Variants of a helical minibinder against an Htaa domain

The starting design was a 63-residue, three-helix minibinder, modelled with its second and third helices against an Htaa domain-containing protein from Micrococcaceae. All structures and binding outcomes here were computed from modelled interfaces, not measured.

Target: MTTAAPLAEAPRAHGPVPAGGLLWAVHEGFVAYVSRLADGRVDVDGGAVLQPDGSILFPLAPDGPALHGTGAVHFTGHHGLLAVTLANPAALGTGGSAVLTIDDPFTPGERLAFARLGAPASGQAACYPVPTLTEEGADLFGGHYREGTPLAPLQIQIQTHSTIAPADQDARDD

Starting design: MTKEEKKKYYKELKKTPAGIYVSNIERLVKTYPEEKREEAYEKLLDEALEKFKEHKDEFDAEF

Predicted complex (target, then binder):
């Protein structure tokens, strides 16, 4: 029977692996501010999923640019006077020069370079521990955040058939 | 709202995170025909300032 044998950590070691997605909490302070407004809202659409911890999962587009998230998050409050939308985030470039782009909310069909991703951390999934706002990204916040403001860590999980042999996976425990 | 009240509330609004909207009005109106952009700008700004005046007690000073 169960004992202190927290072999209970086995479920954590076998947690679900995302099928492909860009996971991102955006900015802790900004999200906290919106969440405490009486009329504050964080809404997602287009396939994006709000996680229990407040981060957003943007599924990767199967036939779009590599590392292209789909869907949007909308932050609103103050009777419409606070409105920020991050739609279809996509990572472009490699190494320390990668940039996170989004749909330009003011120019349909255009992209806006929202953040510099910096050097990725090592691991099974691309992880960018300290993305920083570009000048264009900061402009979306009306001057309340400056270029270079650090953002929440951003993680991109890519599913490829060359990445992991099935025999090496714990999926058989499911 | 008088011209003097608009200047007062504009300065106050810009100091709060609610100023995000008014900071972006010039970009928002680019979706309008060029000949209507000035009218749209004034309308959107006036509406924002009236909302701010009506609800200013609900606004924090910073993020």

On binder helix 2, P17, A18 and I20 lay against a largely nonpolar target surface formed by Y33, H78, L81, V84 and F141. Binder Y21 shared a backbone hydrogen bond with target L81. Further along, binder N24, R27 and L28 gathered around target F106, with R27 also forming a salt bridge to target D104. Helix 3 brought binder K51, H55, E58 and F59 to the target loop spanning H78 to L81, while binder D60 and F63 rested on target Y33.

1. K15→D left predicted affinity about level with the starting design, which remained the parent. This helix 1 position only grazed target H144 with either side chain, so the charge reversal probably had little to act on. Small contact shifts elsewhere made no net difference.

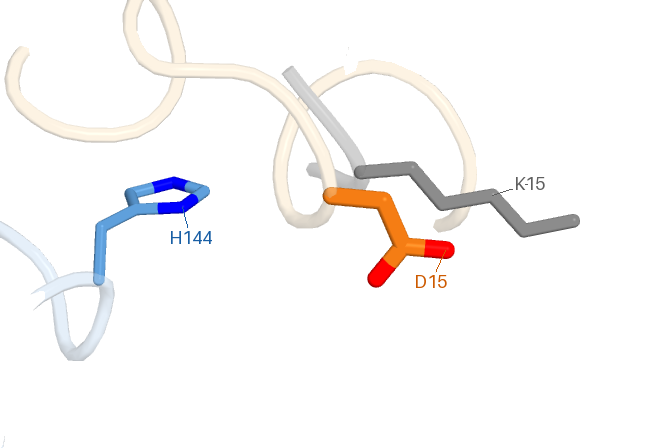
K15→D beside target H144, with the old side chain in gray, the new one in orange and target residues in blue. These views use one predicted model apiece and draw its polar contacts as dashes; a bond that most other predictions lack is treated as absent in the text.

2. D60→L, in helix 3, ranked about the same as the parent and was not kept. The aspartate had leaned on target Y33, whereas the leucine found no lasting partner, suggesting that this contact contributed little.

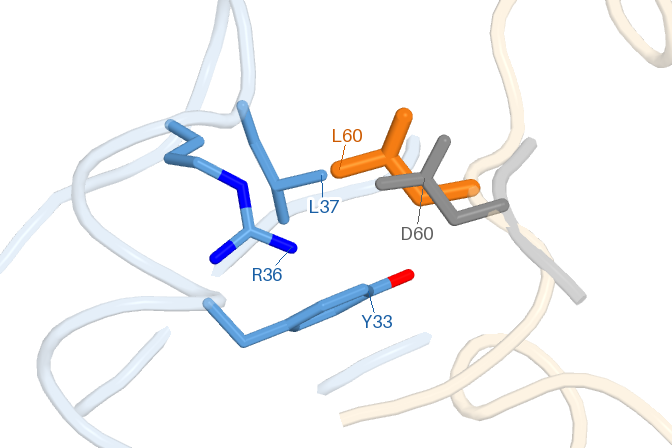
D60→L with target Y33, R36 and L37.

3. With Y21→E, predicted affinity rose sharply, and the candidate became the parent. Glutamate kept the tyrosine's backbone hydrogen bond and packing with target L81. The gains came elsewhere: binder I20 reached target L82, binder N24 hydrogen-bonded to the backbone of target A83, and the backbone of binder K14 bonded to target H144. Replacing the bulky ring with glutamate may have let helix 2 settle more closely against the target strand.

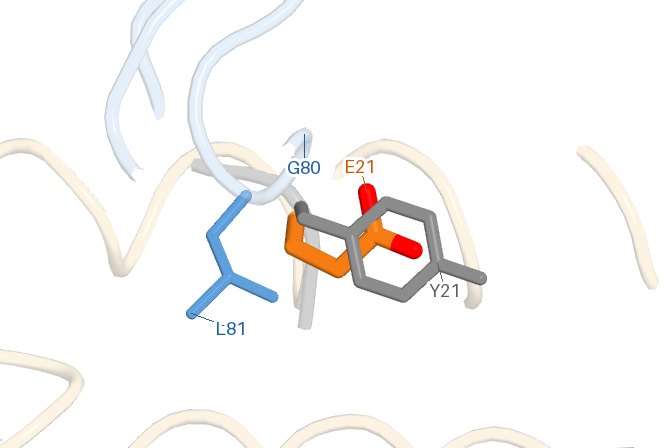
Y21→E with target G80 and L81.

4. The candidate carrying A18→N was far less likely to bind, by the model. Alanine had fitted against target H78 and L81 near the start of helix 2, and the edited binder could not be placed reliably. A larger, polar amide probably lacked both room and hydrogen-bond partners there.

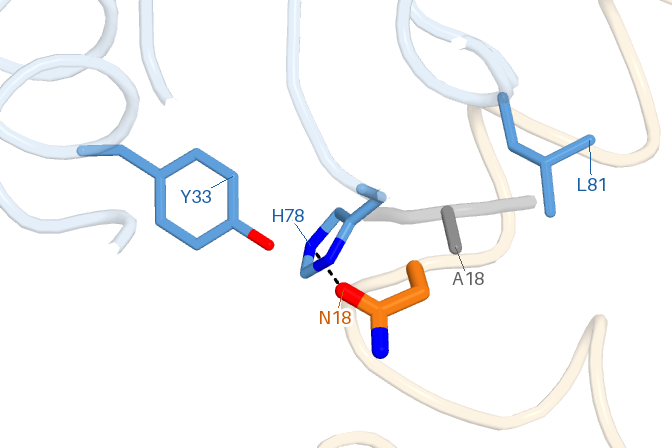
A18→N among target Y33, H78 and L81.

5. I20→F and A61→I together ranked far worse, yielding no dependable bound structure. Binder I20 had nestled among target L82, V84 and F141, while binder A61, in helix 3, had no regular contact. Crowding of that hydrophobic patch by a rigid ring was a plausible cause, although the edits were not tested separately.

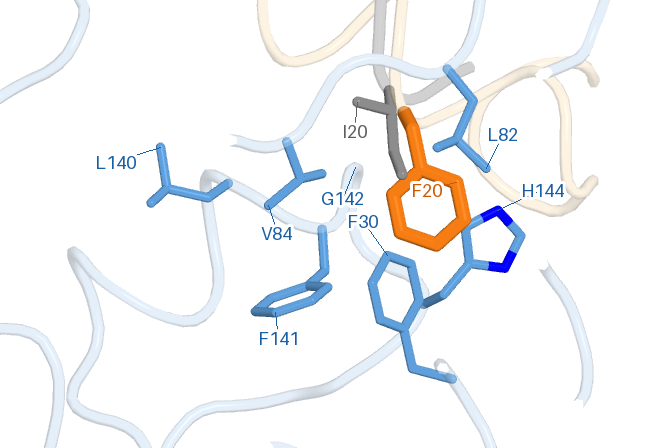
I20→F with surrounding target residues, including L82, V84 and F141.

6. E21→D was strongly disfavored by the calculation. Aspartate preserved both the backbone hydrogen bond and the packing with target L81, and only the bond from binder K14 to target H144 disappeared. The contacts hardly explained so large a drop. Aspartate is shorter than glutamate and less suited to a helix, so it may have unsettled helix 2 despite carrying the same charge.

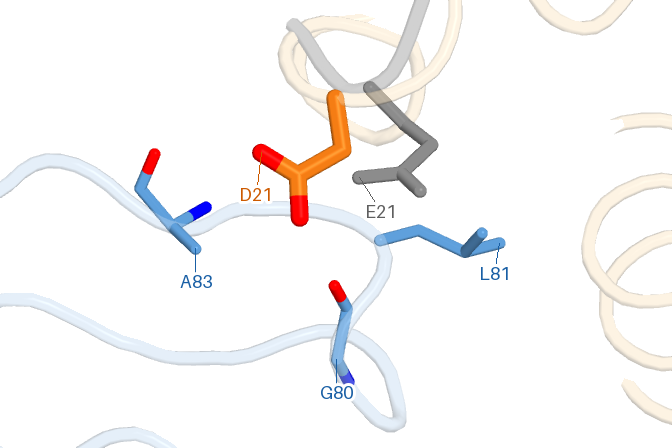
E21→D with target G80, L81 and A83.

7. F59→I outperformed the parent in silico and was carried forward. From helix 3, phenylalanine had touched target H78, H79 and L81, while isoleucine met only H78. Added contact therefore did not account for the gain; perhaps the smaller hydrophobic side chain fitted more comfortably beside the target loop.

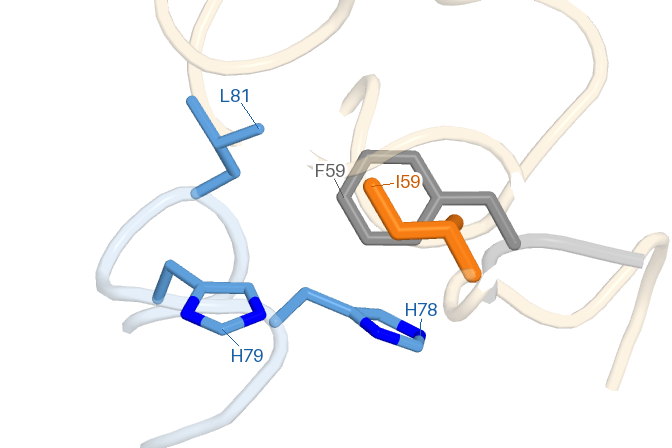
F59→I beside target H78, H79 and L81.

8. L13→M with F63→I ranked better, and both edits entered the parent. In helix 1, leucine had brushed target L81, and methionine made no persistent contact. At the binder's C-terminus, phenylalanine by now only skimmed target Y33 and H144, and isoleucine lay just as lightly on target Y33 and R36. These marginal contacts did not explain the improvement, and neither edit could be credited alone.

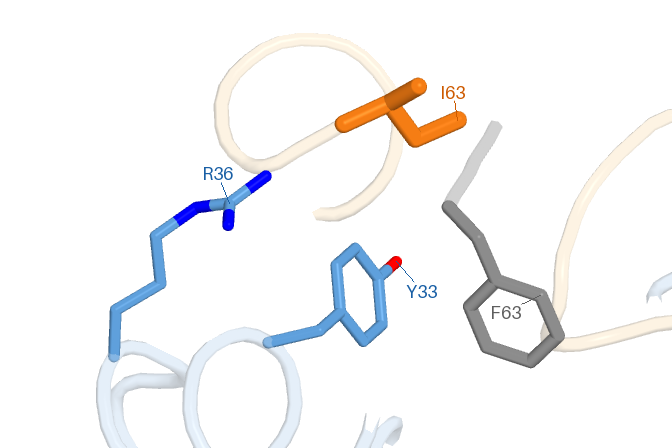
F63→I near target Y33 and R36, with the old binder laid onto the new pose.

9. After M13→L and S23→L, predicted affinity fell steeply, and no convincing complex emerged. Binder M13 had lacked a stable partner, and S23, in helix 2, had sat just within reach of target D139 and G142. Because earlier parents had tolerated L13, suspicion fell on position 23, where leucine may have been too bulky, though that edit was never tried alone.

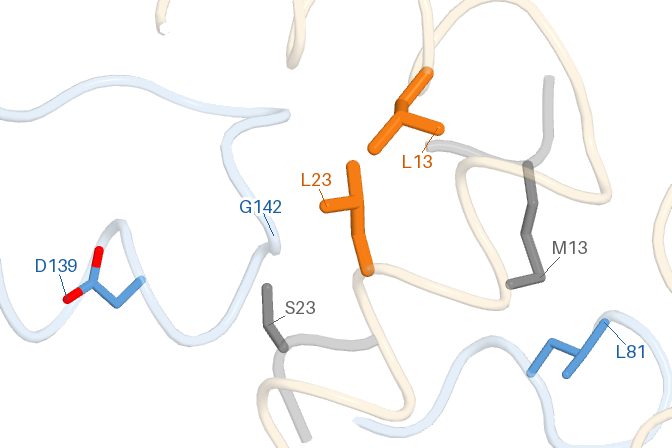
S23→L and M13→L with target L81, D139 and G142, the candidate laid onto the parent's pose.

10. E62→S made no appreciable difference to the ranking, and the parent stayed. Near the end of helix 3, glutamate had lain against target L37 and H78 and hydrogen-bonded to the backbone of target A38. Serine bonded to target Y33 instead, apparently a roughly even trade at the rim of the interface.

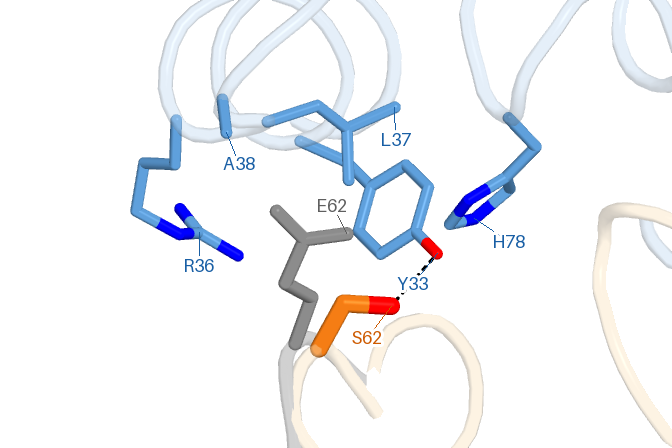
E62→S with target Y33, R36, L37, A38 and H78.

11. I20→Y underperformed the parent by a wide margin in silico. Where isoleucine had packed against target L82, V84 and F141, tyrosine left the binder without a trustworthy placement. Together with candidate 5, this suggested a site sized for a branched aliphatic side chain and too tight for an aromatic ring.

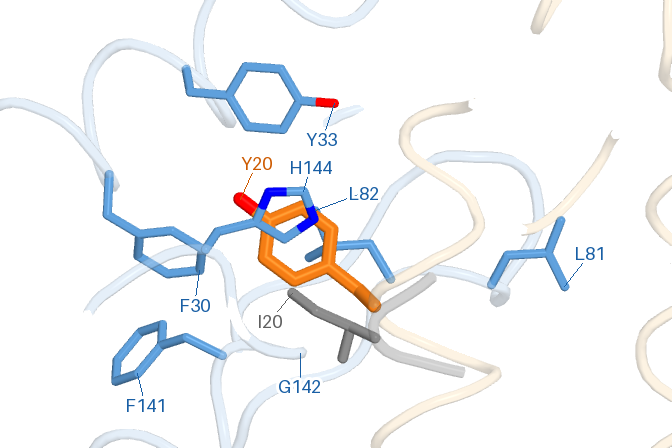
I20→Y amid target residues including F30, Y33, L82 and F141.

12. A48→F made binding far less likely, by the model. The helix 3 alanine had only glanced off target L81, and with phenylalanine the binding arrangement became uncertain. A light contact evidently did not mean spare room: the ring may have collided with the target or pushed the binder's own helices apart.

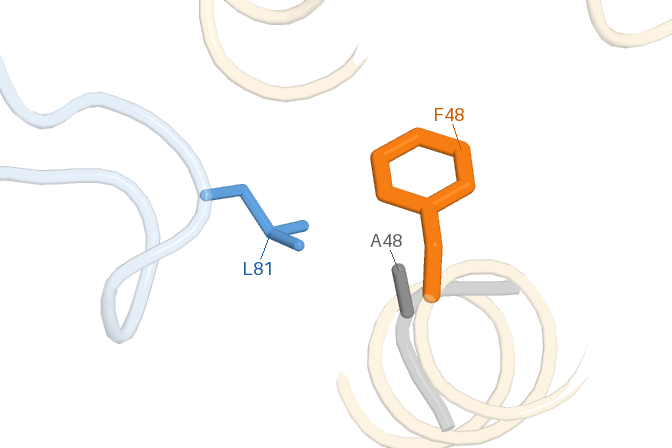
A48→F beside target L81.

13. K51→M and F52→Y, both in helix 3, were together neither favored nor disfavored by the calculation and were not retained. Methionine kept the lysine's packing against target H79 and L81 but lost its hydrogen bond to the H79 backbone. Tyrosine touched target L81 more lightly than phenylalanine had. The lysine's hydrocarbon stem may have mattered more than its charged tip, unless the edits offset each other.

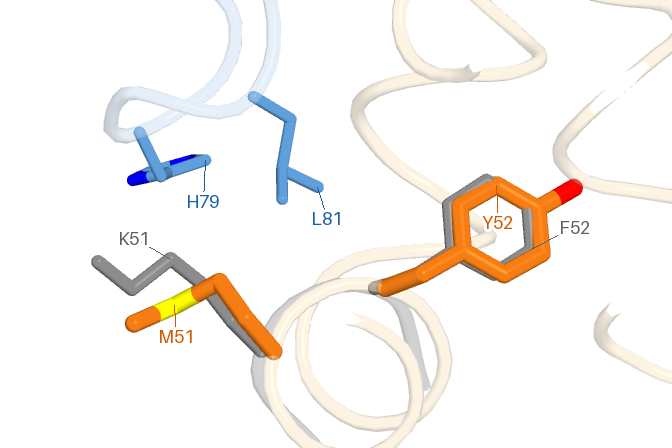
K51→M and F52→Y with target H79 and L81.

14. R27→K ranked level with the parent, which kept its arginine. That helix 2 residue now lay against target F106 and L140 and formed its salt bridge with target D139. Lysine touched the same residues without the salt bridge, suggesting that the ion pair was dispensable. Elsewhere, binder K14 regained its backbone bond to target H144, and binder T31 lost contact with target F106.

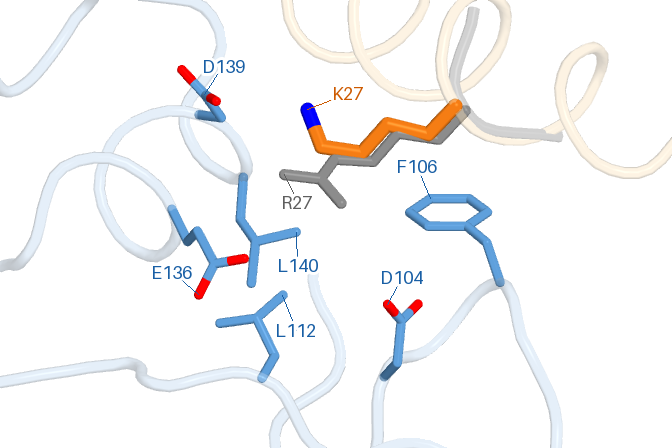
R27→K with nearby target residues, including D104, F106, D139 and L140.

15. Combining E21→A with H55→E lowered predicted affinity greatly and left no well-defined complex. Binder E21 had rested on target L81, and binder H55 had both packed against and hydrogen-bonded to target H79. Alanine could in principle keep the backbone bond at position 21, so lost side-chain packing, disruption at target H79, or both may have been responsible.

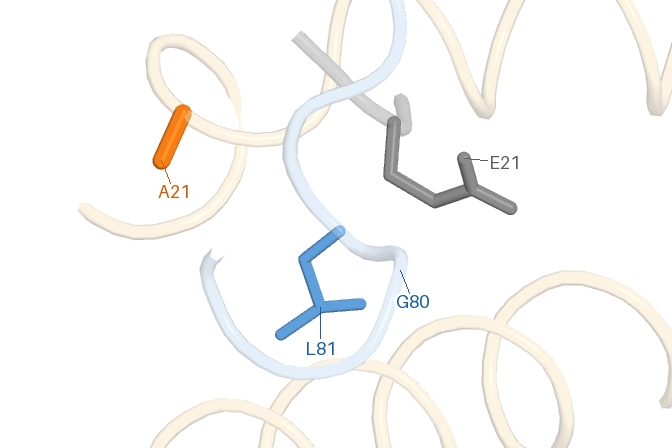
E21→A with target G80 and L81, the candidate laid onto the parent's pose.

16. N24→K ranked far worse than the parent. Like asparagine, lysine hydrogen-bonded to the backbone of target A83 and lay against target F106; only the contact between binder R27 and target L140 was lost. The contacts left the size of the drop unexplained, though a long, charged side chain may be costly to confine where a short, neutral amide fitted.

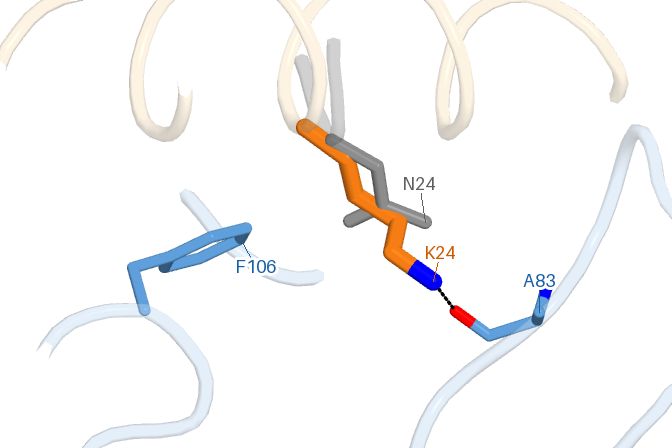
N24→K with target A83 and F106.

The best design overall was candidate 8, which carried L13→M, Y21→E, F59→I and F63→I. It ranked far better than the start, and its interface was predicted with confidence.

Final design: MTKEEKKKYYKEMKKTPAGIEVSNIERLVKTYPEEKREEAYEKLLDEALEKFKEHKDEIDAEI

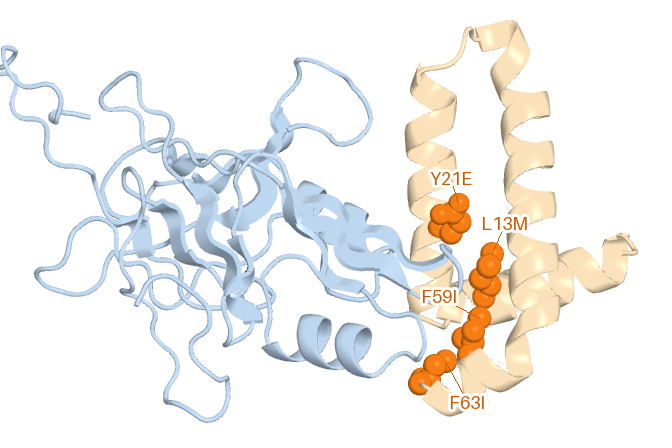
The final complex, with the target in pale blue, the binder in pale orange and side chains that differ from the start as orange spheres.

The predictions favored a binder whose helix 2 fitted closely along target L81 to V84. That meant a small alanine at binder position 18, isoleucine at 20 for the hydrophobic patch around target F141, glutamate at 21 against target L81, and a neutral asparagine at 24 bonding to the target backbone. Binder R27, L28 and T31 covered target F106, with lysine serving about equally at 27. On helix 3, binder K51, F52, H55, E58 and I59 held the target's H78 to L81 stretch, and isoleucine was preferred to phenylalanine at 59. Binder M13 and I63 were favored as a pair, while positions 15, 60 and 62 tolerated the edits tried.

The calculations argued against aromatic rings at binder positions 20 and 48, asparagine at 18, aspartate or tyrosine at 21, and lysine at 24. Less certainly, since they came in paired edits, they also argued against leucine at 23, alanine at 21 and glutamate at 55. Across the core of this interface, predicted binding appeared to depend on side chains that matched the available space, and added bulk was generally a liability.